The target is a protein from Pelagibaculum spongiae listed as the molecular chaperone DnaK. Its binding site is largely helical and joins two stretches that lie far apart in sequence.

Target sequence: MLGIRYKKLRWWLQIMASNQLIQDTLDSLREQLQAELVQGNDSAAAVELDQNKVGRLSRMDAMQQQAMQQARLRSIQKRLSDIHRAEEALQHDEYGLCEECGEAISKQRMQVRPESVLCIGCAEKMEH

The binder is a nanobody, which starts as: QVQLVESGGGLVQAGDSLTLSCAASGRTSSLATMGWFRQHPGKEREFVASIFWNTGKTYYADSVKGRFTISRDDVKNMVYLQMNSLKPEDTAVYYCAAPDQLPVFLEEEFFQYWGQGTQVTVSS

This is the structural model for those sequences.
Amino acid sequence: MLGIRYKKLRWWLQIMASNQLIQDTLDSLREQLQAELVQGNDSAAAVELDQNKVGRLSRMDAMQQQAMQQARLRSIQKRLSDIHRAEEALQHDEYGLCEECGEAISKQRMQVRPESVLCIGCAEKMEH
Amino acid sequence: QVQLVESGGGLVQAGDSLTLSCAASGRTSSLATMGWFRQHPGKEREFVASIFWNTGKTYYADSVKGRFTISRDDVKNMVYLQMNSLKPEDTAVYYCAAPDQLPVFLEEEFFQYWGQGTQVTVSS
Repeated sequence: MLGIRYKKLRWWLQIMASNQLIQDTLDSLREQLQAELVQGNDSAAAVELDQNKVGRLSRMDAMQQQAMQQARLRSIQKRLSDIHRAEEALQHDEYGLCEECGEAISKQRMQVRPESVLCIGCAEKMEH
Repeated sequence: QVQLVESGGGLVQAGDSLTLSCAASGRTSSLATMGWFRQHPGKEREFVASIFWNTGKTYYADSVKGRFTISRDDVKNMVYLQMNSLKPEDTAVYYCAAPDQLPVFLEEEFFQYWGQGTQVTVSS
């Protein structure tokens, strides 16, 4: 078991980009998400202002729009937190390993979500 | 959605310099990085160099470090590869390439946009 994890980690490290490239990608992603967070806060404020105007939207529709915006903001904040966890993993030569099971996270998942700290199987368990 | 067009290849002698250019067009505002790969006869494409659009940070394969310089012209949406001290082993088809997402891997399978390639031949 230990040897299998070591082989997957070693193979993974042999094909990964340099730590500096990964850190720069995480930095760029953080900037993108922080900008989206600011825009989302502005959209949430605009929805609140529109709700205060007479006759534009029903109260139920405005509450549904605000709930969707809050869910989006929570998702962005979780991704920002995951970036920090991914940076910790990078500093300890553990980037690309699932925090829960220790297996290598797939290349496809890491390319799509560079901040990933859980493999898809463990991430699904945490959501249920 | 992004088109990449290379130019500047040719036949040179060992020790010479050559500059490759890559023009990007289309939805270039979505590009995070651009880079160069090369393909030696009978081999897979290998990474050469890349540059981040927003920071200008650069990355080089060990085999070209110190000899090649990648740069970017933000106004013209151009990327350049200045190749100095060329060696016969630099002979390859050079490709401009870009991923559609922020890169974690510098392997050709993770780059979605490719130019047509330009031949560089370095005679001894």

Numbering runs sequentially along each chain, not by an antibody scheme. The site lies mainly within target residues I15 to Q32 and K107 to P114. All structures and binding outcomes here are computed, not measured.

## Mutant 1

Q: In the binder's CDR3 loop, E107 forms a salt bridge with target K107, and F110 rests against target K107 and Q111. Is predicted binding preserved, improved or reduced following E107L and F110Y?

A: Reduced. No reliable pose emerges. Leucine cannot pair with lysine's charge, a plausible cost, though tyrosine's added hydroxyl may also matter.

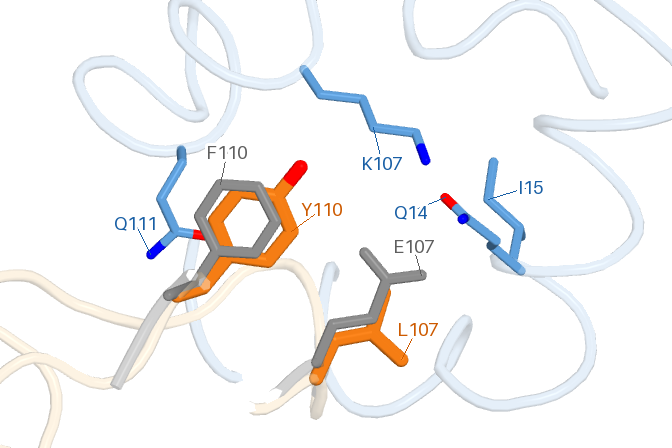
F110Y and E107L near target K107 and Q111, with old side chains gray, new ones orange and target residues blue. Only one of the repeated predictions is pictured each time, with dashes for its possible hydrogen bonds; the text counts only contacts that most of the models share.

## Mutant 2

Q: Binder L106 lies against target L21, next to E107 and its salt bridge. Is L106W with E107P predicted to be affinity-enhancing, affinity-reducing or neutral?

A: Strongly affinity-reducing, with no dependable pose. Tryptophan may be too bulky, while proline removes the charge and constrains the backbone.

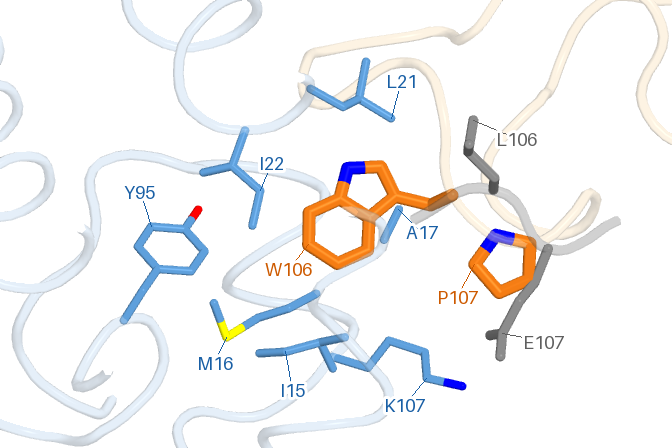
L106W and E107P near target L21, I22 and K107.

## Mutant 3

Q: Neither binder A32 in CDR1 nor E108 in CDR3 touches the target steadily. Would A32Q with E108A be a predicted gain or loss?

A: A gain, and this becomes the current lead. Binder Q32 just reaches target Q32, while A108 makes no steady contact. Binder V104 picks up target I22, and F105 leaves target M16. Glutamine's reach may help, but the edits are not tested separately.

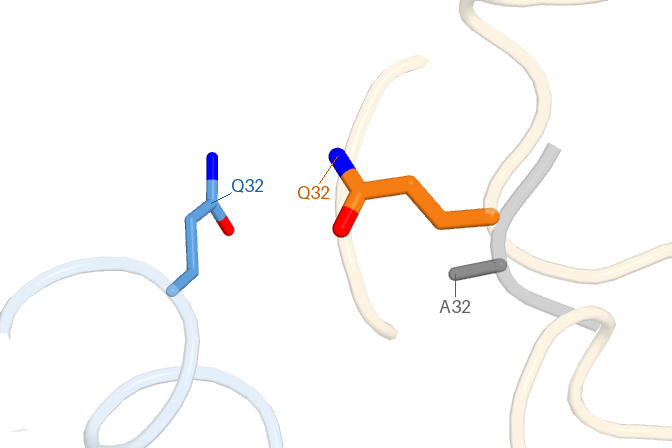
A32Q beside target Q32.

## Mutant 4

Q: Binder Q32 grazes target Q32, and F110 leans on target K107 and Q111. Is Q32A with F110R neutral for predicted binding?

A: No, it is highly detrimental, and the pose is uncertain. Besides undoing the earlier glutamine edit, it replaces an aromatic ring with a positive charge that target K107 may repel.

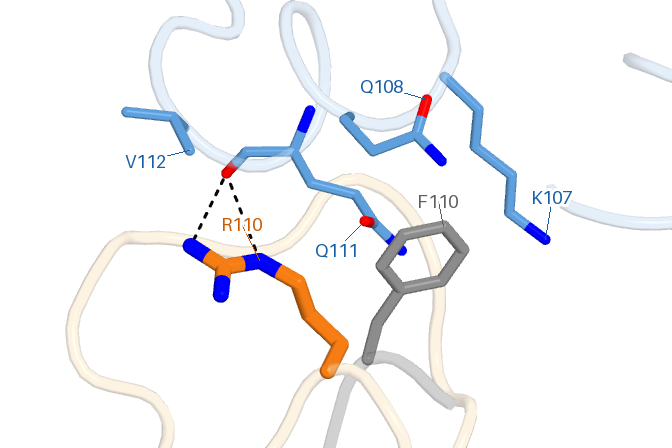
F110R near target K107, Q108 and Q111.

## Mutant 5

Q: In CDR3, P99 has no steady target contact, and Q101 only brushes target Q111 and V112. Suppose P99S and Q101R are introduced: what happens to predicted binding?

A: It improves, making this the current lead. R101 now packs against both target residues, probably helped by its longer side chain. S99 makes no steady contact but could contribute by relaxing the loop.

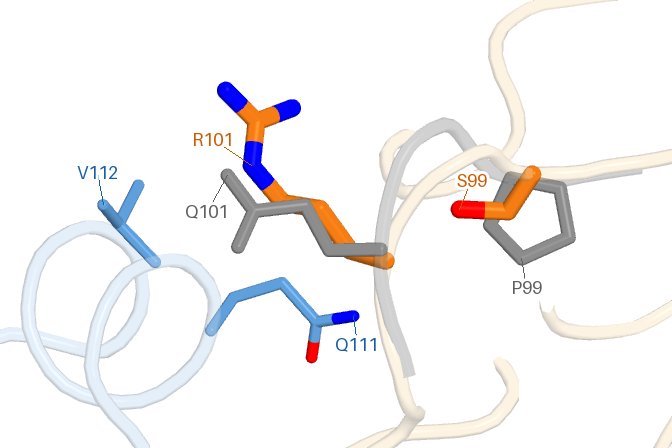
Q101R and P99S, with target Q111 and V112.

## Mutant 6

Q: In the current lead, binder Q32 hydrogen-bonds to target Q32. Y59, in CDR2, packs against target L21 and hydrogen-bonds to D24. How is predicted binding affected by Q32M and Y59F?

A: Very negatively. M32 hardly meets its partner, and F59 touches target L21 and D24 without the hydroxyl. Both edits give up hydrogen bonding, which nonpolar contact apparently cannot replace.

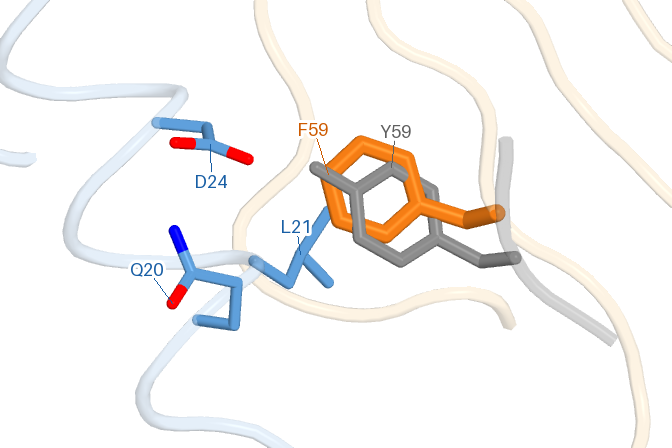
Y59F near target Q20, L21 and D24.

## Mutant 7

Q: Binder S30 in CDR1 and S99 in CDR3 lack steady target contacts. Is predicted binding preserved, improved or reduced following S30I and S99G?

A: Preserved, and the current lead stays. Binder V104 adds contact with target T25, but neither new residue engages the target, which probably explains the tolerance.

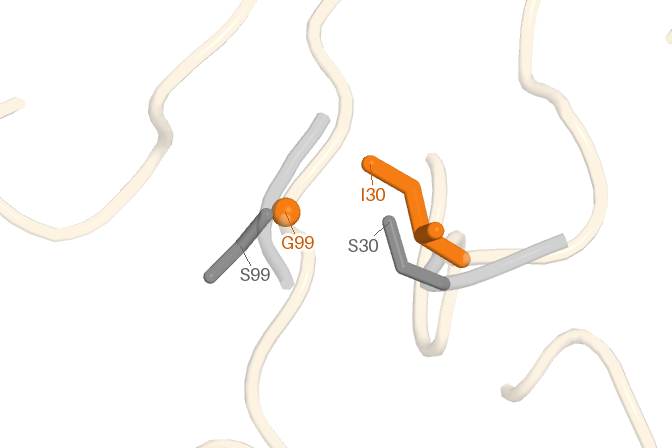
S30I and S99G, with no target residue close enough to draw.

## Mutant 8

Q: Binder R101 packs against target Q111 and V112, and E107 pairs with target K107. How would the predictions classify R101I with E107K?

A: Affinity-reducing. I101 only skims target Q111, the binder's new lysine finds no steady partner, and F110 loses target K107. Shortened reach and reversed charge are both plausible causes.

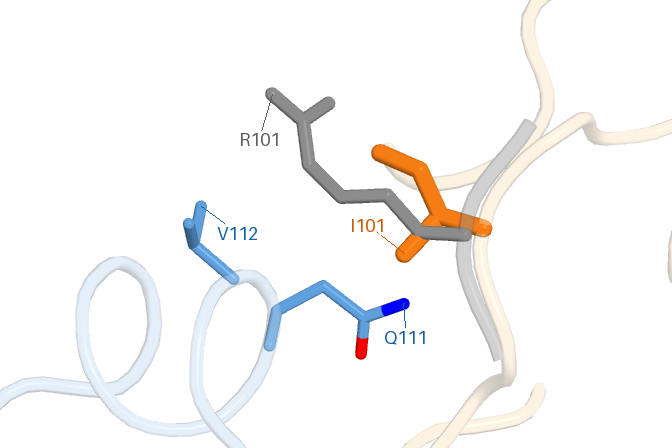
R101I near target Q111 and V112.

## Mutant 9

Q: Binder Y59 contacts target L21 and D24. V104, in CDR3, sits against target I22 and P114, its backbone hydrogen-bonded to Q111. Would Y59I with V104Q be a predicted gain or loss?

A: A large loss, with no trustworthy pose. Isoleucine cannot supply tyrosine's hydrogen bond, and polar glutamine probably suits valine's hydrophobic surroundings poorly.

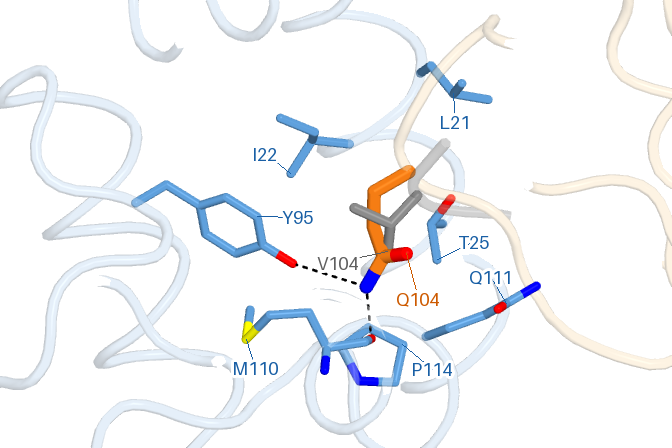
V104Q among target I22, Q111 and P114.

## Mutant 10

Q: Binder K57, in CDR2, forms a salt bridge with target D24. L102, in CDR3, lies along target T25, S28 and L29, its backbone hydrogen-bonded to Q111. F110 contacts target K107 and Q111. Are K57R, L102I and F110R together predicted to be neutral?

A: No, they are severely detrimental, and no pose is convincing. The first two edits are chemically conservative, so the arginine near target K107 is again suspect, though altered shape could matter too.

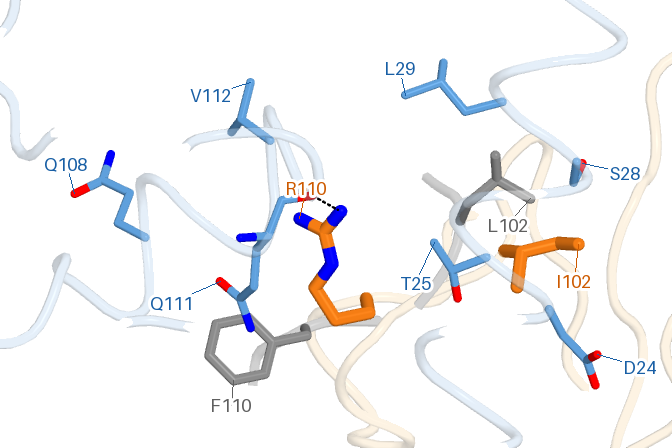
L102I and F110R, with target T25, S28, L29 and Q111.

## Mutant 11

Q: Binder N54, in CDR2, now just grazes target Q32, while L102 covers target T25, S28 and L29. Suppose N54S and L102M are introduced: what do the predictions show?

A: Binding weakens. S54 has no steady contact. M102 keeps target T25 and S28 but loses L29 and the backbone bond to Q111, suggesting that branched leucine fits better than flexible methionine.

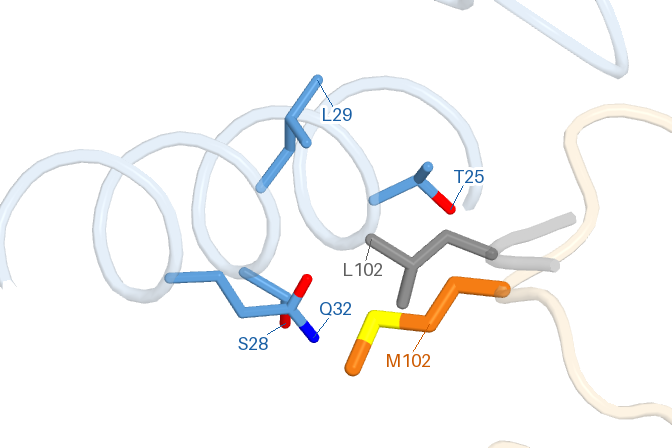
L102M near target T25, S28 and L29.

## Mutant 12

Q: Binder Y59 hydrogen-bonds to target D24, L102 lines the helix from target T25 to L29, and E107 pairs with target K107. How is predicted binding affected by Y59F, L102I and E107D?

A: Negatively, and by a lot. Yet I102 keeps leucine's contacts, D107 keeps the salt bridge, and F59 still packs against target L21. The visible loss is the hydrogen bond to D24, as in mutant 6, though subtler changes in fit may contribute.

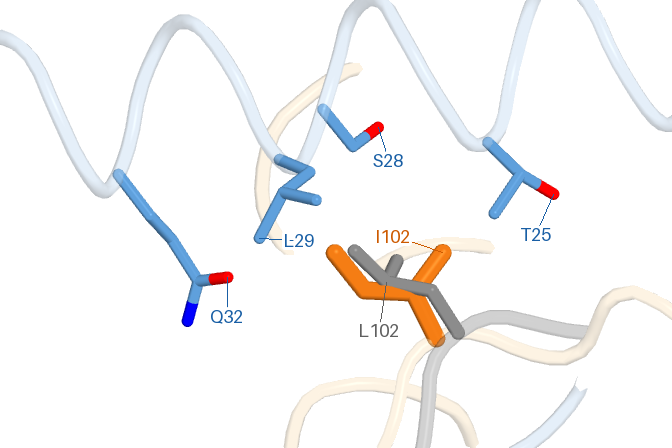
L102I near target T25, S28 and L29.

## Mutant 13

Q: Binder R101 contacts target Q111 and V112, L102 contacts T25, S28 and L29, and L106 contacts L21. Is predicted binding preserved, improved or reduced following R101T, L102F and L106N?

A: Greatly reduced, despite new contacts. T101 hydrogen-bonds to target Q111, F102 extends to target Q32, and binder N54 bonds to target S28. However, N106 scarcely reaches target L21, V104 loses target P114, and backbone bonds from binder 102 and 105 to target Q111 vanish, as does the Q32–Q32 bond. The larger ring and lost hydrophobic packing may displace CDR3.

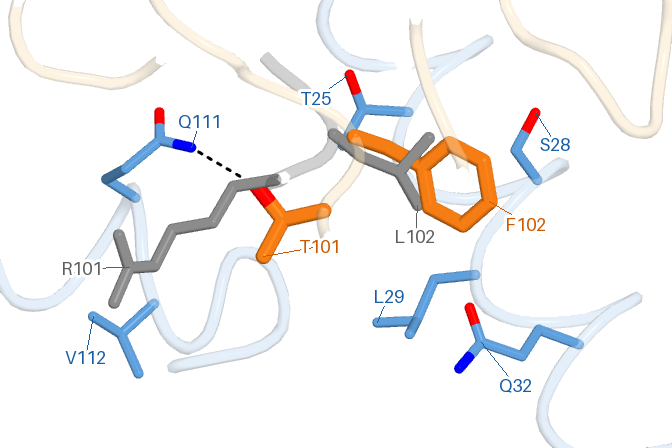
L102F and R101T, with target L29, Q32, Q111 and V112.

## Mutant 14

Q: Binder W53 in CDR2 and D100 in CDR3 have no steady target contacts. F105 packs against target I15 and K107, its backbone bonded to Q111. How would the predictions classify W53V, D100P and F105L together?

A: Affinity-enhancing, so this becomes the current lead. L105 keeps the backbone bond and settles against target I15, M16 and A17. Binder V104 adds packing with target Q111, and E107 with target K107, while L102 loses its backbone bond and F110 loses target K107. Leucine may fit this nonpolar patch better, though V53 and P100, still without steady contacts, could help by shaping the loops.

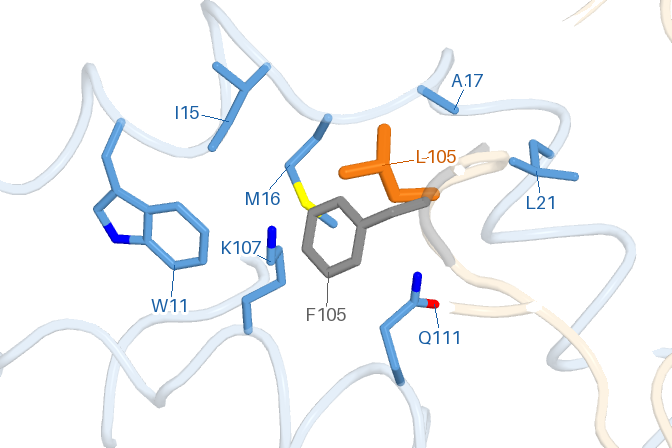
F105L near target I15, M16, A17 and K107.

## Mutant 15

Q: Binder F52, in CDR2, spans target L21, D24 and T25, and L106 also touches L21. Would F52V with L106V be a predicted gain or loss?

A: A loss. V106 retains target L21 and binder P103 gains it, but V52 has no steady contact and E107 packs less against target K107. Valine seems too short to replace the ring at 52.

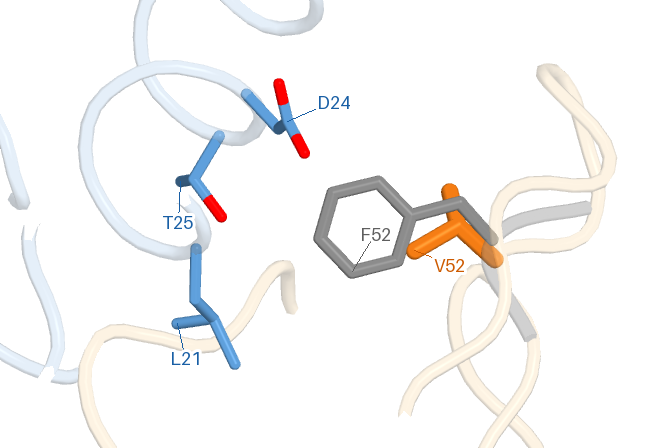
F52V near target L21, D24 and T25.

## What the target wants

The best design is mutant 14, carrying A32Q, W53V, P99S, D100P, Q101R, F105L and E108A. It is predicted to bind far better than the start, with a confidently modelled interface.

Final sequence: QVQLVESGGGLVQAGDSLTLSCAASGRTSSLQTMGWFRQHPGKEREFVASIFVNTGKTYYADSVKGRFTISRDDVKNMVYLQMNSLKPEDTAVYYCAASPRLPVLLEAEFFQYWGQGTQVTVSS

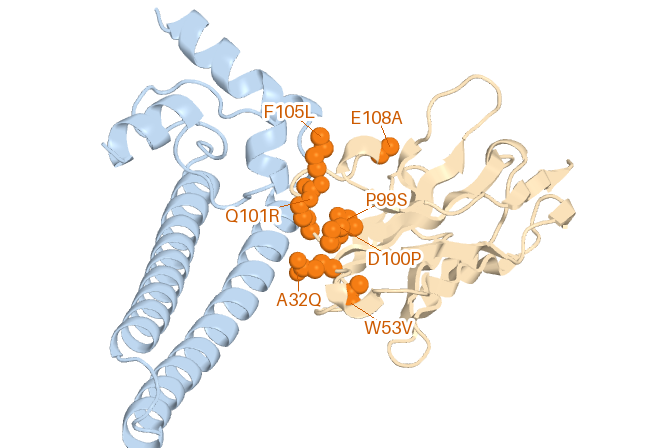
The final complex, with the target pale blue, the binder pale orange and changed side chains as orange spheres.

The predictions favor a hydrophobic CDR3: binder L102 along target T25 to L29, V104 against target I22 and P114, L105 against target I15 to A17, and L106 against target L21. Backbone hydrogen bonds join binder P103 to target T25, and V104 and L105 to target Q111. Aromatic rings suit binder 52, over target L21, and 110, against target Q111.

Around this core, they favor matched polar partners: binder K57's charge and Y59's hydroxyl for target D24, acidic E107 for target K107, and glutamine at 32 for target Q32. Long R101 also accompanies a gain.

They disfavor losing the hydroxyl at binder 59 or the acid at 107, shrinking 52, replacing L102, putting polar side chains at 104 or 106, and placing arginine at 110. Since every mutant combines edits, these preferences remain inferences.